# Mutational analysis of a minibinder against the toxin RelE

A phenylalanine projecting from a helix of the bacterial addiction module toxin RelE lay amid the site covered by a 74-residue minibinder. All structures and binding changes described here were predicted computationally, and none was observed in an experiment.

Target sequence: MNFRETKEFENDFKKLNKKFRSLPEDLERLKKLLTKEPLGVGKHFAVLHNSPSLSIVKARLACKYLKNSTSSLRVIYAYHEETKEIELIEFIELYFKSSKAREDFARLQEYLKAHKS

Starting binder sequence: MMSLEELKEKAEELVENFETYSKKEAAAFINSVFELADKDPELKKEAFKLASEFSEKMDELRDEAEEAEEAANQ

Here is the predicted structure of the unmutated complex.
Amino acid sequence: MNFRETKEFENDFKKLNKKFRSLPEDLERLKKLLTKEPLGVGKHFAVLHNSPSLSIVKARLACKYLKNSTSSLRVIYAYHEETKEIELIEFIELYFKSSKAREDFARLQEYLKAHKS
Amino acid sequence: MMSLEELKEKAEELVENFETYSKKEAAAFINSVFELADKDPELKKEAFKLASEFSEKMDELRDEAEEAEEAANQ
Repeated sequence: MNFRETKEFENDFKKLNKKFRSLPEDLERLKKLLTKEPLGVGKHFAVLHNSPSLSIVKARLACKYLKNSTSSLRVIYAYHEETKEIELIEFIELYFKSSKAREDFARLQEYLKAHKS
Repeated sequence: MMSLEELKEKAEELVENFETYSKKEAAAFINSVFELADKDPELKKEAFKLASEFSEKMDELRDEAEEAEEAANQ
């Protein structure tokens, strides 16, 4: 499994890592899970886009400093599958869920346009 | 292509049928939002707002279902 991060995700990660010092460890734990289950399993993973070679997934990221599960971090990632042997996960967005935090649909639409052609 | 009002009705339908809708239906809804936003720039802001509200409501429903499941397994 190959992993990449968009520039926008790297910026999100840098800002949030100042508050959530366990983020590098939390992200590595997620990567290990995604190596086995690229689309995740259960209610913590929501598919935002699905096509034969590309899926966009919103995942909950468990964080050491967020003891209550309802106030957690969210990750948006792309799963690229050109063949069953060539797989790539690219992280697109990272945000802290609050009562009003939402994923960036403009960022998602631009990502899809760049990878559908 | 769905109009903004048709998308609003679809979002309400998916929320009402949260327990039975498929992940493909939810993804198709988001794709329809993107199609409208692309073809009608004047409606782009409203279409993305609708998608955001839908996604937030579905997150709330997922969280509530998880909490109810944990309580049932005490």

Binder helices 2 and 3 met around this residue, target F105, and helix 3 continued across a basic patch that included target K58, R60, R74 and K97. Each step mutated the binder, starting from the best design so far, and was compared with that design.

## Step 1. D63I

Binder D63, on helix 3, formed salt bridges with target R74 and K97. Its replacement by isoleucine was predicted to impair binding and was not kept. The variant could not be placed reliably, but the lost charge pairing probably mattered in this design.

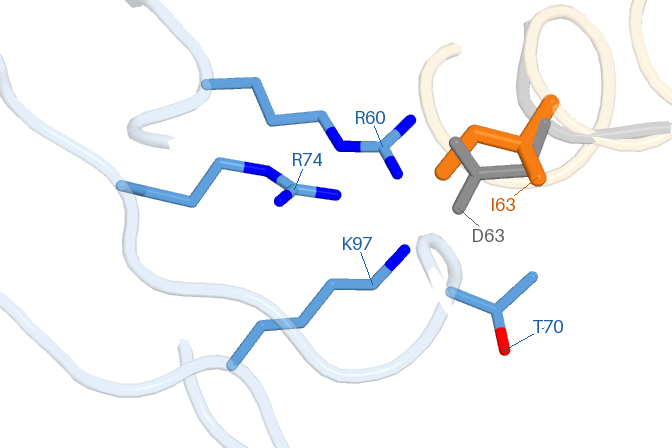
D63I overlaid on the earlier pose, with the old side chain gray, the new one orange and target R60, T70, R74 and K97 blue. Only one of the repeated predictions is pictured each time, with dashes for its possible hydrogen bonds; the text goes by what most predictions agree on, which may be fewer bonds.

## Step 2. I30Y

On helix 2, binder I30 rested against target F105. Predicted binding was stronger with tyrosine, and I30Y was carried forward. Y30 reached target L48 as well as F105, while binder K23, A27 and N31 gained contacts with target G42, V47 and H49, respectively. The larger ring plausibly bridged the target's helix and strand.

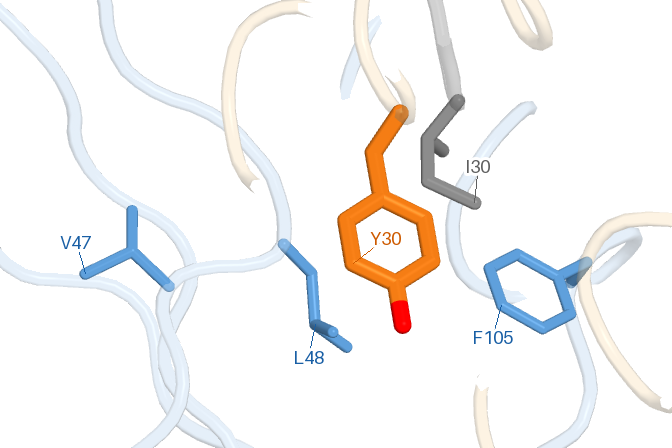
I30Y with target V47, L48 and F105.

## Step 3. N31S/E66Q

Binder N31 hydrogen-bonded to target H49 and the N50 backbone, while binder E66 bonded to target H44 and paired with R60. The mutations left predicted binding about the same and were dropped. S31 only grazed H49, and Q66 lay against H44 without the salt bridge. New packing by binder A27 and A65 may have compensated.

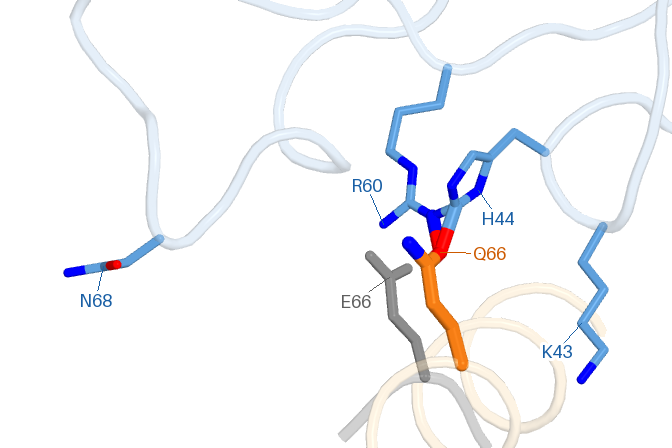
E66Q with target K43, H44 and R60.

## Step 4. F48Y/R62S/E69I

Along helix 3, binder F48 contacted target F105, A106 and Q109, and binder R62 and E69 engaged target K43. The set was predicted to be harmless but offered no gain and was not retained. Y48 hydrogen-bonded to Q109, S62 preserved a bond to the K43 backbone, and I69 lost the salt bridge. Small gains and losses perhaps cancelled.

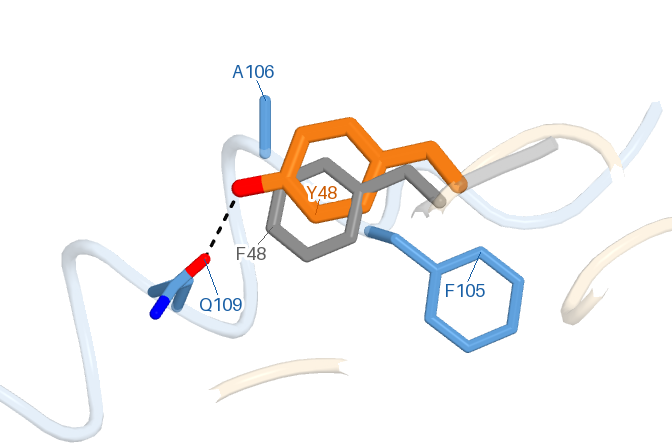
F48Y with target F105, A106 and Q109.

## Step 5. K23Q/S52Q

Binder K23 bonded to the backbone of target G42 and F45, and binder S52 touched target F105. No appreciable change in binding was predicted, so neither mutation was kept. Q23 bonded to the target backbone at F45 and V47, and Q52 at E103, apparently an equivalent polar arrangement.

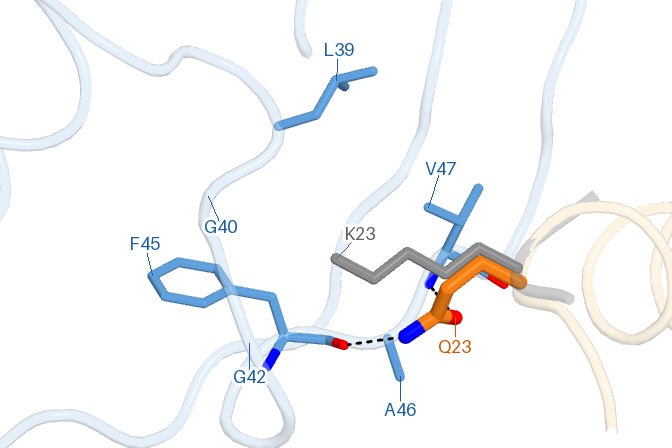
K23Q with target G42, F45 and V47.

## Step 6. F48I/D63T/E66Q

Binder F48 lay on the target's F105 helix, D63 paired with target R60, R74 and K97, and E66 engaged target H44 and R60. Together the mutations were predicted to diminish binding and were discarded. No dependable pose emerged. Removing both acids from the basic patch was a possible cause, although F48I could also have contributed.

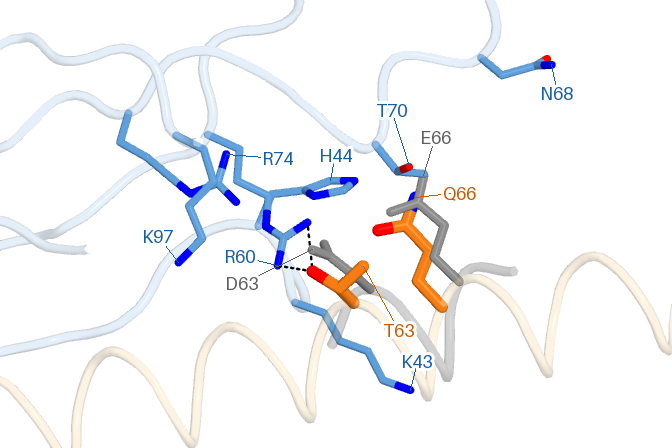
D63T/E66Q with target H44, R60, R74 and K97.

## Step 7. K44E/R62S

Binder K44 hydrogen-bonded to target Q109, and binder R62 contacted target K43 while lying near the like-charged K58. This pair was predicted to boost binding and was adopted. Both new residues made only glancing contacts, and the backbone of binder D59 gained a bond to target R60. Less positive charge facing a basic target was a likely explanation, though neither mutation was tested alone.

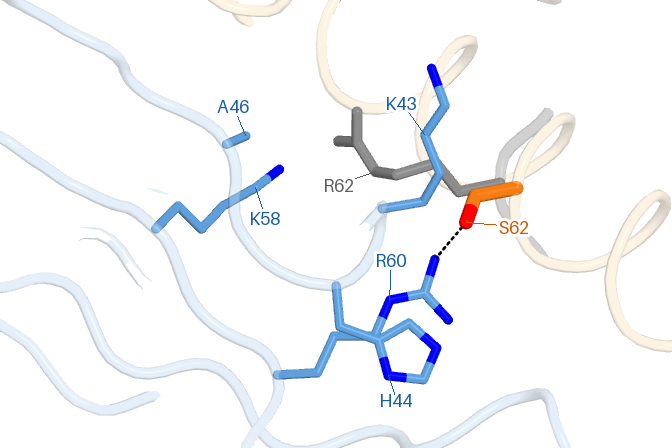
R62S with target K43, K58 and R60.

## Step 8. D63I/E67A

Binder D63 now paired with target R60 and leaned on T70, which binder E67 brushed. Predicted binding was essentially unchanged, and the pair was set aside. I63 kept the T70 contact, whereas A67 had no stable partner. The aspartate may have been more dispensable than in step 1 because it no longer bridged R74 and K97.

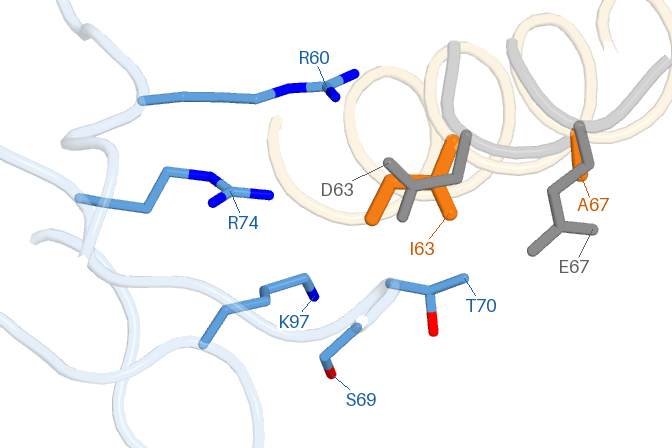
D63I/E67A with target R60, S69 and T70.

## Step 9. Y30N/A51S/E56R

Binder Y30 and A51 both lay against target F105, and binder E56 formed a salt bridge with target R102. Predicted binding was much weaker, and the variant, which had no trustworthy pose, was rejected. Small polar residues beside F105 and a positive charge facing R102 were both plausible liabilities.

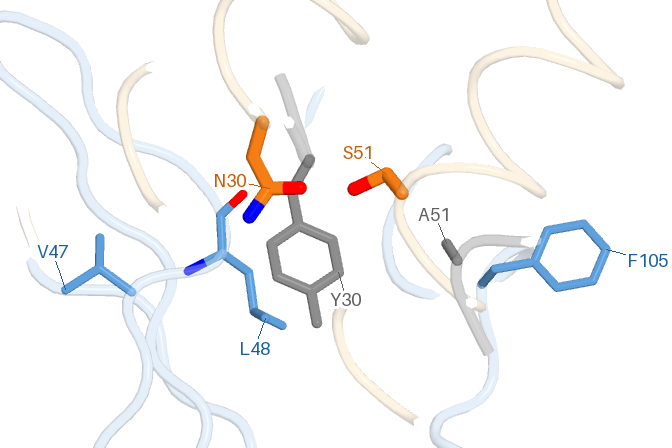
Y30N/A51S with target V47, L48 and F105.

## Step 10. A27Y/A51W/S62E

Binder A27 and A51 sat against target V47 and F105, respectively, while binder S62 skimmed target K43 and R60. The combination was predicted to be very harmful to binding and was abandoned. Its contacts could not be assigned, but bulky rings may not have fitted where methyl groups already met the target.

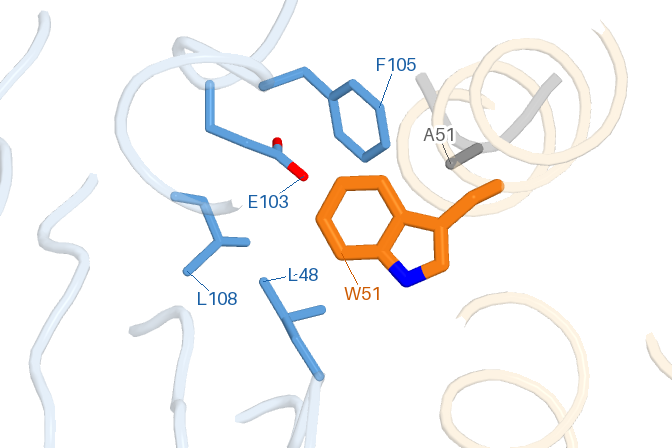
A51W with target L48, E103, F105 and L108.

## Step 11. D38E/F48L/M58N

Binder D38 paired with target K113 and K116, F48 touched target F105, A106 and Q109, and M58 had no lasting target contact. The predicted effect on binding was neutral, and the set was not kept. E38 retained only K116, and binder L48 lost A106. New contacts from binder S55 to target F105 and binder D63 to target R74 possibly offset these losses.

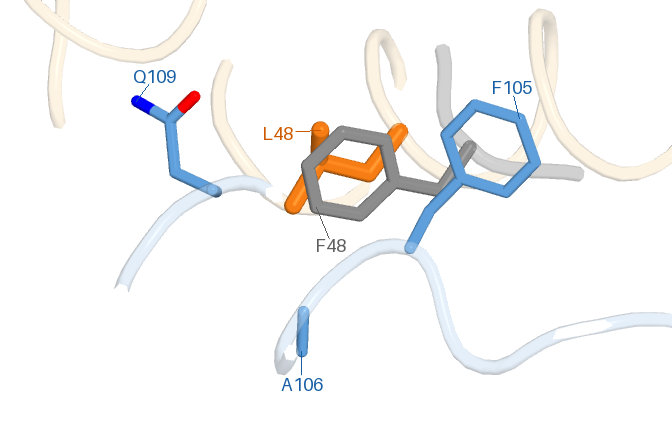
F48L with target F105, A106 and Q109.

## Step 12. F18Y

Binder F18, in a loop, scarcely reached target K43. Tyrosine made no real difference to predicted binding and was not adopted. Y18 was just as peripheral, so its hydroxyl probably had little to engage.

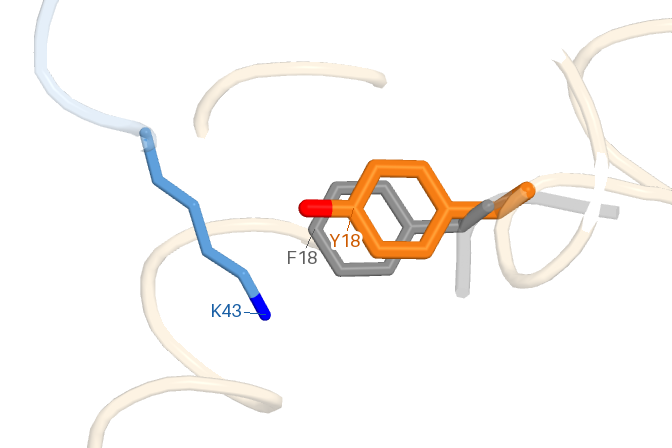
F18Y with target K43.

## Step 13. Y30W/E70S

Binder Y30 spanned target L48 and F105, and binder E70 lightly touched target S69. These mutations were predicted to impair binding and were dropped. W30 kept both partners and S70 had none, while binder F48 lost target A106 and binder D63 lost target T70. The larger indole may have shifted the fit, although E70S could not be excluded.

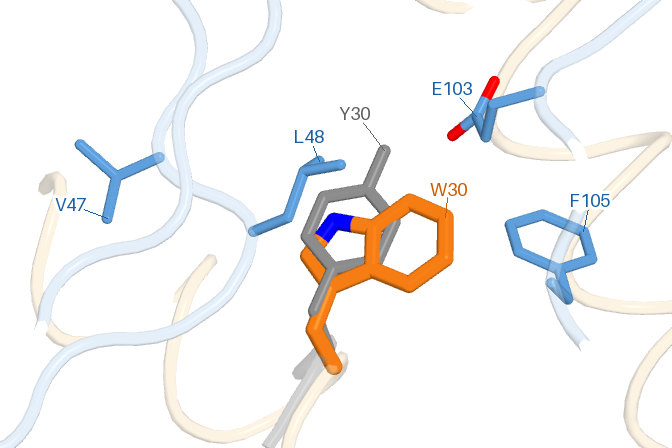
Y30W with target V47, L48, E103 and F105.

## Step 14. S52A/E53D/D63I

Binder S52 touched target F105, E53 had no consistent target partner, and D63 contacted target R60 and T70. The set was predicted to improve binding and gave the new best design so far. A52 packed against target R102 as well as F105, D53 formed a salt bridge with R102, and I63 only skirted the basic patch. Because D63I had brought no gain earlier, the R102 contacts seemed the likelier cause.

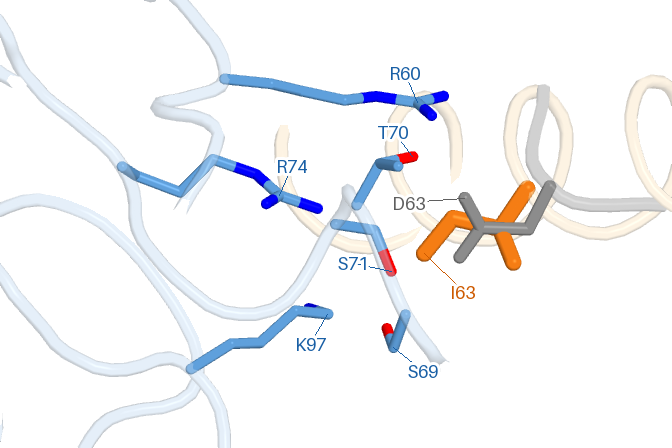
D63I with target R60, T70, R74 and K97.

## Step 15. D38E/F48L

Binder D38 now made only marginal contact with target Q109 and K113, while binder F48 still covered target F105, A106 and Q109. Predicted binding became much stronger, and both mutations were retained. The longer E38 reached target K116, binder L48 fitted against F105 and Q109, and binder D59 gained a salt bridge with target K97. The same mutations had appeared without benefit in step 11, suggesting that M58N had masked their effect or that they depended on the step 14 changes.

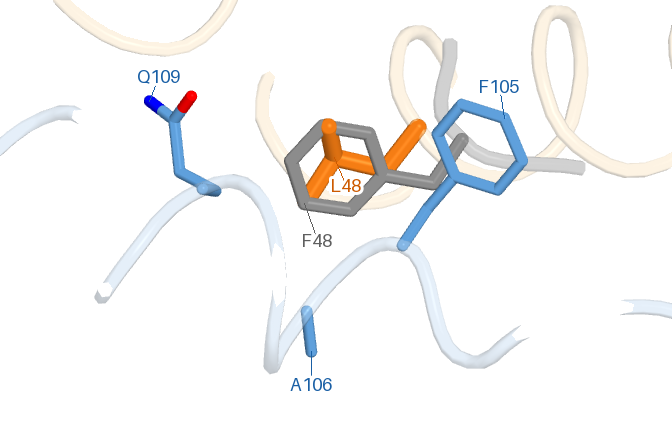
F48L beside target F105, A106 and Q109.

## Step 16. F34A/D59G/E67A

Binder F34 nestled among target F105, L108, Q109 and L112, D59 paired with target K58, R74 and K97, and E67 grazed target T70. The truncations were predicted to diminish binding sharply and were rejected. No reliable pose was obtained. Since E67A had been tolerated in step 8, the loss probably came from removing the F34 ring, replacing D59 with an uncharged, helix-weakening glycine, or both.

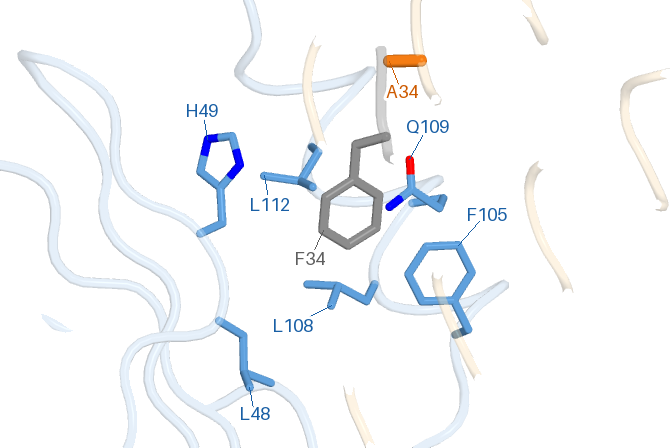
F34A with target F105, L108, Q109 and L112.

## Step 17. Y30M

Binder Y30 still lay across target L48 and F105. Methionine was predicted to impair binding severely, so tyrosine stayed. M30 touched the same residues, and the contacts therefore did not explain the result. A flexible chain may have filled the space less well than a flat ring.

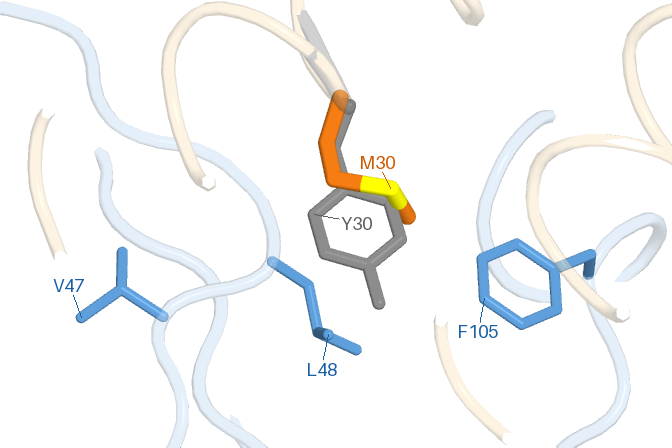
Y30M with target V47, L48 and F105.

## The resulting design and the target's preferences

The best design overall came from step 15 and carried I30Y/D38E/K44E/F48L/S52A/E53D/R62S/D63I. Its predicted binding was much stronger than that of the starting design, and its interface was modelled with confidence.

Final binder sequence: MMSLEELKEKAEELVENFETYSKKEAAAFYNSVFELAEKDPELEKEALKLAADFSEKMDELSIEAEEAEEAANQ

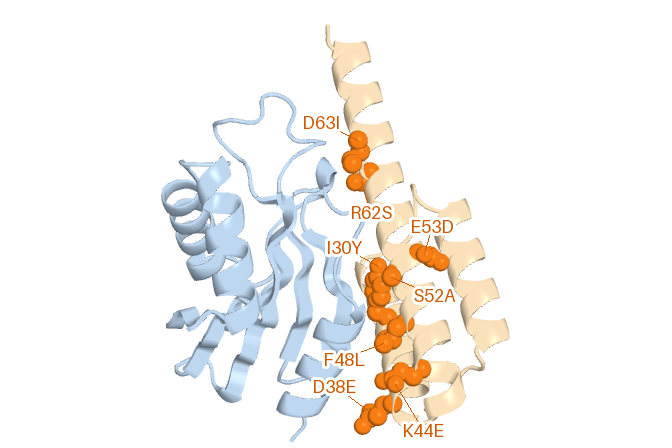
The final complex, with the target pale blue, the binder pale orange and side chains that differ from the start as orange spheres.

The predictions favored a close-fitting hydrophobic enclosure of target F105, built from binder Y30, F34, L48, A51 and A52. The evidence was clearest at position 30, where tyrosine outperformed isoleucine and methionine in single mutations. Combined mutations suggested keeping a large hydrophobic residue at 34 and alanine at 27 and 51, whereas position 48 accepted leucine or an aromatic ring.

Around this core, the predictions favored acidic residues facing the target's basic ones: binder E38 with K116, E44 with K113, D53 and E56 with R102, and D59 with K58, R74 and K97. An acid at 63 appeared to matter only in some backgrounds, and positions 18, 23 and 31 tolerated the substitutions tried. The changes to avoid, mostly inferred from combined mutations, were replacing Y30, crowding or adding polarity to the core, truncating F34 or D59, and presenting positive charge to the target's basic surface.